Client: Which surface of this PIN domain-containing protein from Alphaproteobacteria does the binder cover?

The target is: MRVALDSNILAYLAGVSRSAEDDGKIAKVRELVSRLAESVSLIAPAQTLGELFVVLRRSGASAEEAREVLLEFAEAFGTSASEMRTALSAADLVVDHKLQFWDALIVTAAADAGCALLLSEDMQHGFVTRGLTIINPLADDTHPKLAALIEAS

The starting 84-residue minibinder is: MRFEFFAELFIARLRRFLRRLPERNPDERRARRAAKRLLRRFRRILREFRRVGPRSERGRRYYLFLRRARREARREPALRELLR

In silico complex, binder last:
């Protein structure tokens, strides 16, 4: 099974904190992802790495430091490419659903990589499209599909 | 620490690989041995990193060893396909 990670999830894994609430989220996400890594293949779509770079720069990292973090993620996770078809398919999602284009691009890339789940704090929790289930791993109620993966870990 | 997290993540991938790898032929047995060596190496390096701390001179050296070990593991033919 393949599980994709949204850019905000990557930011938590990198330790980006804007508040004390974020410190708790960083710990929770790191623990969850470490447990899942024993049972699933983790995918960081190429766009989410690009978004992570921007977040790191805004948080005060130099370009060199941000690049080193991206290299760590690229070594740790699988990835998915984006093609012209990926952008066109994302546009279809925007027309059909209430998604921002950049979110739709991540969703499309994750689905094309064969992911069953996309972990995201900001997208619609529980939304299903193209065989992909979007799950907020920080939601109060653990989604049944995520709970099953945690138990298998 | 970010470095500890990525080391733990790589250890988890190696453990998953070892649980799923059959021992039917010489290539699979070679891949298992390589994965076990990497797992022991990463666990040892991570333990030493935690013991000496990331801010010490020795701690900074263990950080560099972890990064080099990860890059070398991705180049290992026996592990390349199965770590993807």
């Amino acid at each position: 099974m393949r599980v994709a990670l949204d850019s905000n999830i990557l930011a938590y894994l990198a330790g980006v904190s804007r508040s004390a609430e974020d410190d708790g989220k960083i710990a929770k996400v790191r623990e969850l992802v470490s447990r899942l890594a024993e049972s699933v293949s983790l995918i960081a779509p190429a766009q989410t790495l690009g978004e992570l770079f921007v977040v790191l720069r805004r948080s005060g990292a130099s370009a060199e430091e941000a690049r080193e973090v991206l290299l760590e993620f690229a070594e740790a996770f699988g990835t998915s490419a984006s093609e012209m078809r990926t952008a066109l398919s994302a546009a279809d999602l925007v027309v059909d659903h209430k998604l921002q284009f950049w979110d739709a691009l991540i969703v499309t890339a994750a689905a094309d990589a064969g992911c069953a789940l996309l972990l995201s704090e900001d997208m619609q929790h529980g939304f299903v499209t193209r065989g992909l289930t979007i799950i907020n791993p920080l939601a109060d109620d653990t989604h049944p599909k995520l709970a099953a993966l945690i138990e298998a870990s | 620490m970010r470095f500890e997290f990525f080391a733990e993540l790589f250890i988890a991938r190696l453990r998953r690989f070892l649980r799923r790898l059959p021992e039917r032929n010489p290539d699979e047995r070679r891949a298992r041995r390589a994965a076990k060596r990497l797992l022991r190496r990463f666990r040892r390096i991570l333990r030493e990193f935690r013991r000496v701390g990331p801010r010490s001179e020795r701690g900074r050296r263990y950080y560099l060893f972890l990064r080099r070990a990860r890059r070398e593991a991705r180049r290992e033919p026996a592990l390349r396909e199965l770590l993807r």

Consultant: A mostly helical patch with a hydrophobic center and glutamates around the rim. The binder's first helix lies across it, with the third alongside. All structures and outcomes here are computer predictions, not measurements. Each step modifies the reference, meaning the best design so far.

Client: What comes of changing the binder's Arg2 to Tyr, Phe5 to Thr, Arg15 to His and Arg16 to Ile?

Consultant: A predicted loss, so the start remains the reference. In it, Arg2 and Arg15 form salt bridges with the target's Glu72 and Glu38, Phe5 rests on target Leu13, Arg30 and Val33, and Arg16 lies along target Glu38 to Val40. The variant cannot be placed reliably, and no single change can be blamed.

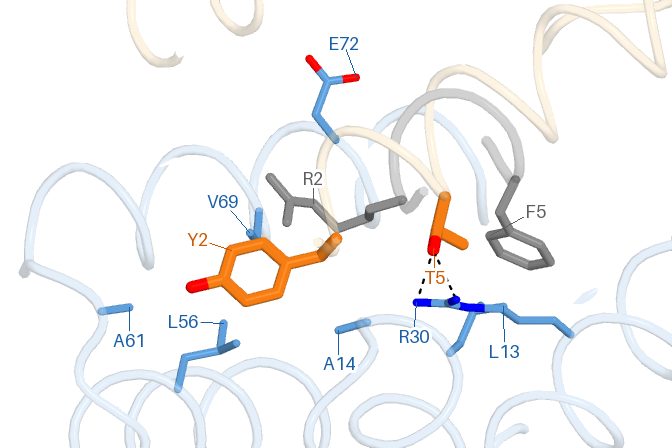
Arg2 to Tyr and Phe5 to Thr near target Leu13, Arg30 and Glu72, with old side chains gray, new ones orange and target residues blue. Here and below, any dashes link polar atoms that lie close in one sampled model; the description keeps to bonds found in a majority of the models.

Client: And Phe6 to Leu with Leu9 to Phe?

Consultant: Predicted affinity increases, and both are kept. On the first helix, Leu9 touches only the target's Phe77, whereas Phe9 also reaches its Val33, Ala37, Leu42 and Ala76. Leu6 retains target Glu72 and Phe73 but gives up Ala76. The ring probably fills the hydrophobic center better from position 9, though neither change is tested alone.

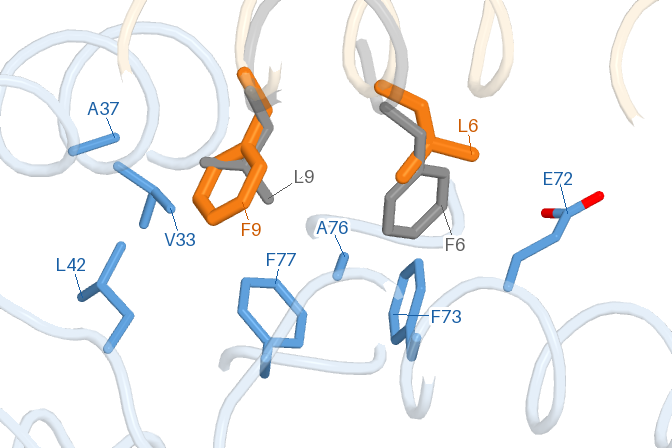
Leu9 to Phe and Phe6 to Leu, with target Val33, Leu42, Phe73 and Phe77.

Client: What about Leu66 to Tyr, in the third helix?

Consultant: It is expected to help and joins the reference. Neither side chain holds a steady target contact, and the binder's Phe10 and Arg13 lose some packing, so the contacts don't explain the gain.

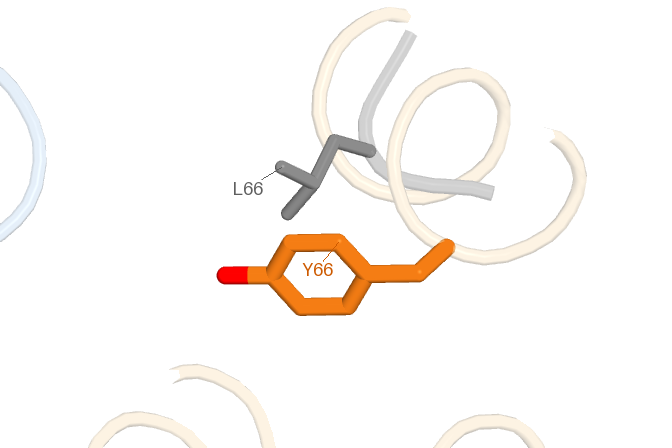
Leu66 to Tyr, with the old binder overlaid on the new pose.

Client: Arg2 to Met, Glu8 to Arg, Arg19 to Glu and Arg74 to Ala?

Consultant: A large predicted loss, so none is kept. Arg2, Arg19 and Arg74 pair with the target's Glu72, Glu38 and Glu75, while Glu8 only grazes its Ser34. The variant's placement is uncertain, but removing positive partners for the acidic rim is a plausible cause.

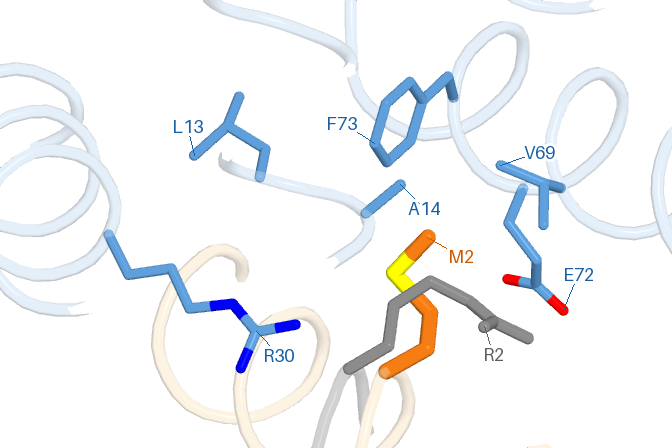
Arg2 to Met, with target Ala14, Val69, Glu72 and Phe73.

Client: How about Phe5 to Arg, Leu6 to Phe, Tyr63 to Phe and Tyr66 to Leu?

Consultant: The calculation strongly disfavors them, and the reference stands. No dependable binding geometry emerges. Arg5 brings charge where Phe5 meets the target's Leu13, Val33 and Phe77, and Phe63 lacks the hydroxyl that bonds to target Glu72. Two accepted changes are also reversed, so the causes are entangled.

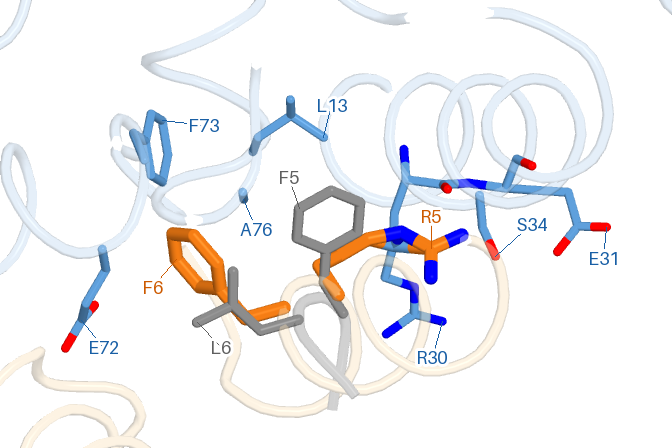
Phe5 to Arg and Leu6 to Phe, with target Leu13, Arg30 and Phe73.

Client: Met1 to Ser, at the binder's tip?

Consultant: A predicted gain, carried forward. Both residues merely brush the target's Arg30, so the contacts offer no reason.

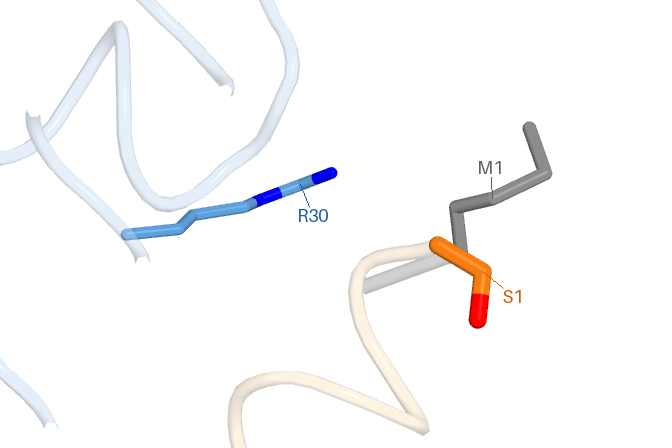
Met1 to Ser beside target Arg30.

Client: What does the binder's Ala34 to Leu do?

Consultant: Predicted affinity is about level, so alanine stays. This second-helix position has no lasting target contact with either residue.

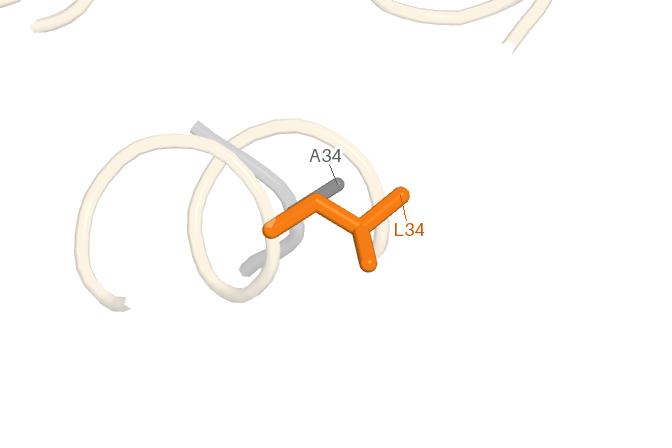
Ala34 to Leu in the binder.

Client: And Ala12 to Glu?

Consultant: It is expected to hurt badly and is dropped. Ala12, on the first helix, sits against the target's Ala37 and Glu38. The variant has no trustworthy pose, but a longer, negative side chain would likely crowd that spot and repel the target's glutamate.

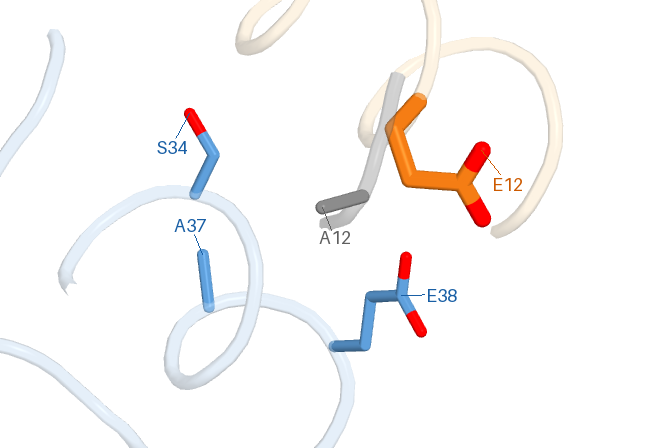
Ala12 to Glu, with target Ser34, Ala37 and Glu38.

Client: Phe5 to Arg, Leu6 to Phe, Phe9 to Arg and Arg74 to Phe?

Consultant: Predicted affinity decreases sharply, leaving the reference in place. The rings of Phe5 and Phe9, both against the target's Val33 and Phe77, give way to charges, and Arg74 can no longer pair with target Glu75. Burying charge is costly, which may contribute, though the variant's position is unresolved.

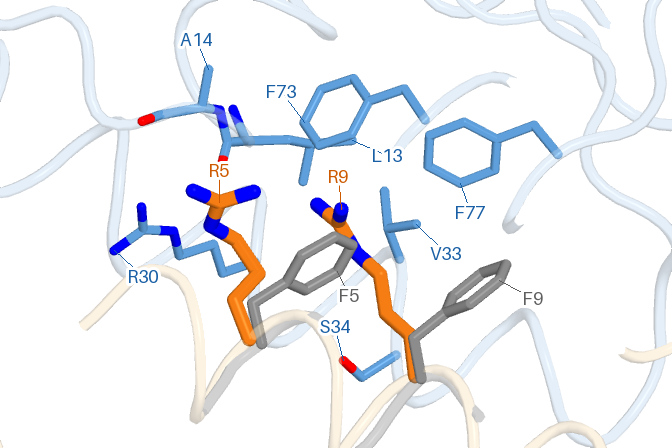
Phe9 to Arg and Phe5 to Arg, overlaid on the earlier pose, with target Leu13, Val33 and Phe77.

Client: What about Arg84 to Gln, in the binder's tail?

Consultant: The calculation is indifferent, and the change is not adopted. Arg84 has no stable partner on the target, and Gln84 only skims its Ser41.

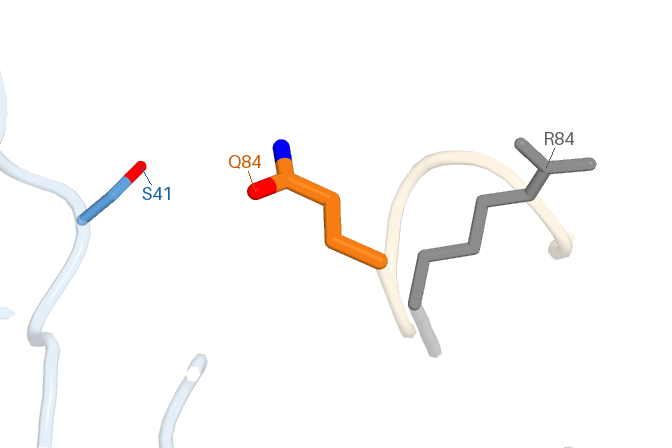
Arg84 to Gln beside target Ser41.

Client: Leu6 to Lys?

Consultant: A large predicted loss, so leucine stays. Leu6 nestles against the target's Glu72 and Phe73, while the lysine variant finds no reliable fit. Despite the nearby glutamate, this position seems to need a nonpolar side chain to cover the target's ring.

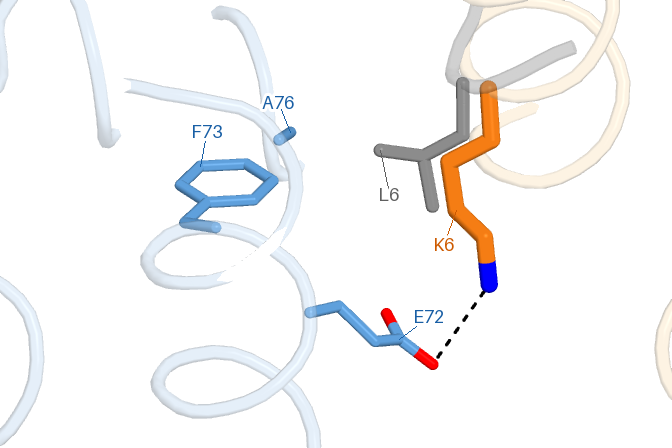
Leu6 to Lys, with target Glu72, Phe73 and Ala76.

Client: How does Arg2 to Gln fare?

Consultant: It is heavily disfavored by the calculation and discarded. Gln2 still touches the target's Val69 and Phe73 but loses its Ala14 and the salt bridge to its Glu72. The binder's Arg70 picks up that glutamate, apparently without compensating, and Arg16 loses a hydrogen bond. This single change suggests that arginine's charge and reach matter here.

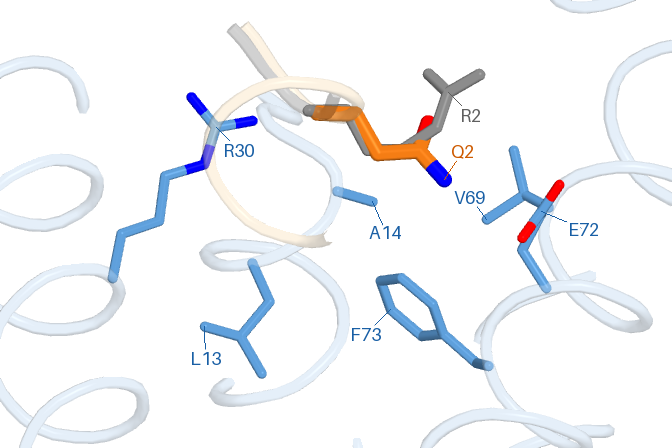
Arg2 to Gln, with target Ala14, Val69, Glu72 and Phe73.

Client: Ser1 to His, Arg13 to Gln and Arg70 to Leu?

Consultant: No appreciable predicted difference, so the reference holds. Position 1 still grazes the target's Arg30. Gln13 trades a hydrogen bond to the backbone of target Ala76 for contact with its Ala37. Leu70 stays against target Glu75, but the salt bridges to it from binder positions 70 and 74 vanish. They may be dispensable, or their loss offset.

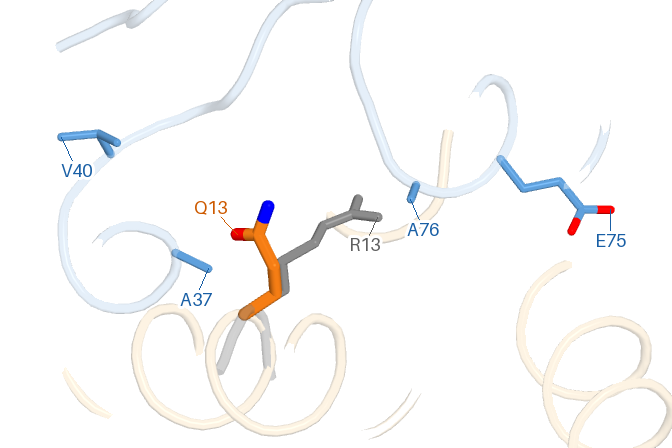
Arg13 to Gln, with target Ala37, Val40 and Ala76.

Client: And Arg13 to Gln with Phe17 to Ala, Arg19 to Lys and Arg84 to Gln?

Consultant: This step is favored by the calculation and becomes the reference. Gln13 keeps the bond to target Ala76, and position 17 remains without steady contact. Lys19 loses arginine's bond to the backbone of target Glu38, while the backbone of Gln84 bonds to target Ser41. The binder's Tyr63 and Tyr66 settle against target Glu72, the former losing hydrogen bonds and the latter gaining one. No change can be credited individually.

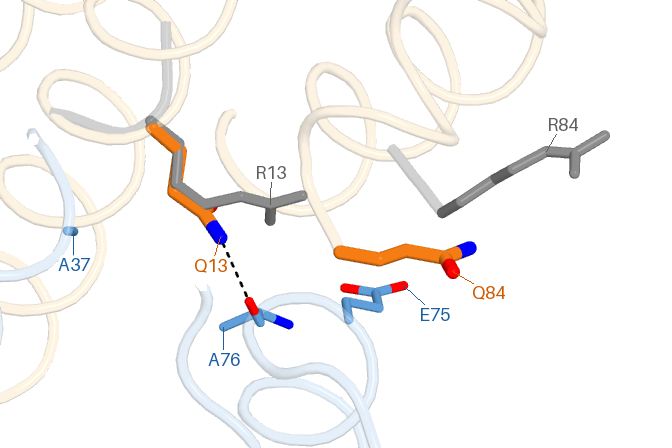
Arg13 to Gln and Arg84 to Gln, with target Ala37, Glu75 and Ala76.

Client: What of Arg2 to Met, Ala12 to Val and Arg70 to Pro?

Consultant: Together they are expected to hurt greatly, and none is retained. Met2 preserves the packing but cannot form the salt bridge to target Glu72. Val12 touches the same residues as alanine. Pro70 largely withdraws from target Glu75 and Ala76, and Tyr66 loses its contacts. The missing charge fits the earlier glutamine result, but proline may also distort the third helix.

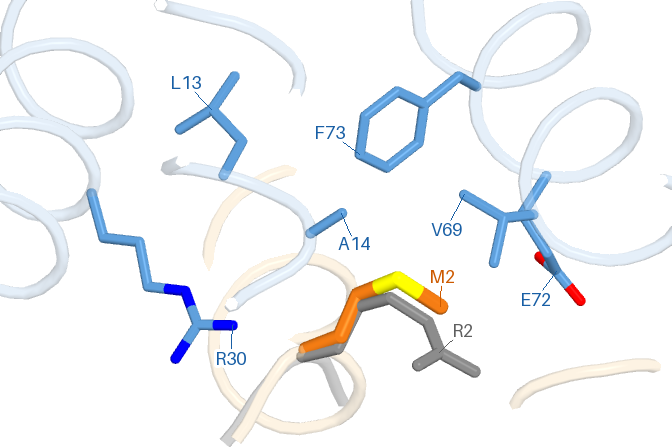
Arg2 to Met, with target Ala14, Val69, Glu72 and Phe73.

Client: Phe65 to Val?

Consultant: Predicted affinity hardly moves, so phenylalanine remains. Neither residue engages the target steadily from this third-helix position, although neighboring Tyr66 loses its bond to the backbone of target Glu72.

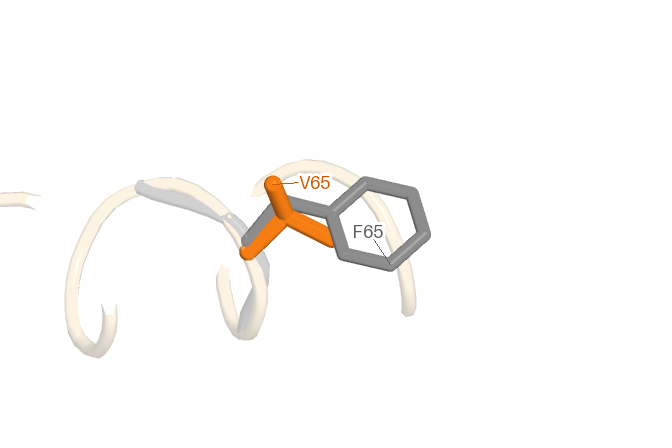
Phe65 to Val in the binder.

Client: Ala7 to Val, Gly59 to Ala and Leu83 to Val?

Consultant: A predicted gain, and all are kept. Positions 7 and 59 have no steady target contact before or after, and Val83, in the fourth helix, brushes target Glu75 as well as Ala76. Elsewhere, Tyr63 regains hydrogen bonds to target Glu68 and Glu72, and Arg67 pairs with target Glu75, while Tyr66 and Gln84 lose contacts. Alanine may steady the third helix better than glycine, but that is an inference.

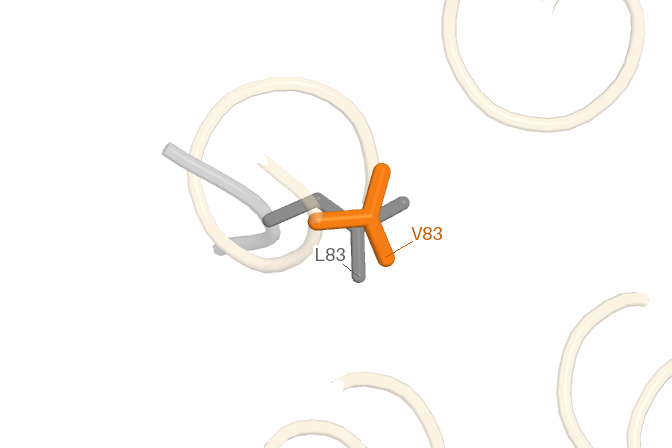
Leu83 to Val in the binder.

Client: Which design comes out best overall?

Consultant: The one from that step, with predicted binding far better than the start's. Its sequence is: SRFEFLVEFFIAQLRRALKRLPERNPDERRARRAAKRLLRRFRRILREFRRVGPRSERARRYYLFYRRARREARREPALRELVQ

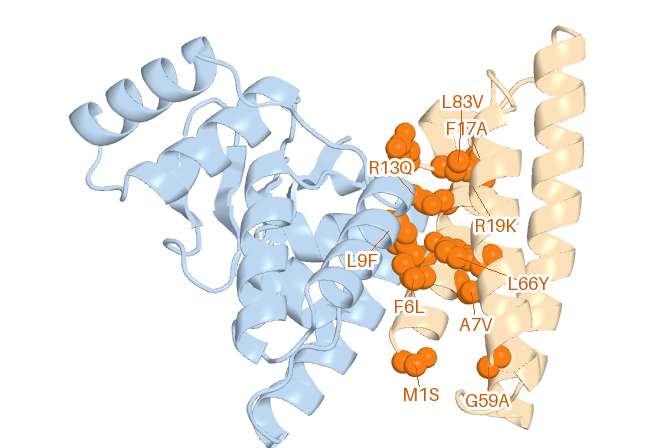
The whole final complex, with the target pale blue, the binder pale orange and side chains that differ from the start as orange spheres.

Client: So what does this target want from a binder?

Consultant: The predictions favor a helix with a nonpolar face: Phe5 and Phe9 over the target's Val33 and Phe77, Leu6 against its Phe73, and a small Ala12 beside its Ala37 and Glu38.

Around that face, they favor positive or hydrogen-bonding partners for the acidic rim. Arg2, paired with target Glu72, has the clearest support. In the best design, Arg15 also pairs with target Glu38, Arg16 bonds to target Ser39 and Ser41, and Tyr63, Arg67 and Arg74 engage the stretch carrying target Glu68, Glu72 and Glu75, though their individual worth is untested.

They disfavor lysine at binder position 6, glutamate at 12 and the loss of Arg2. On the weaker evidence of combined changes, they also argue against polar replacements for Phe5 or Phe9, and against proline in the third helix.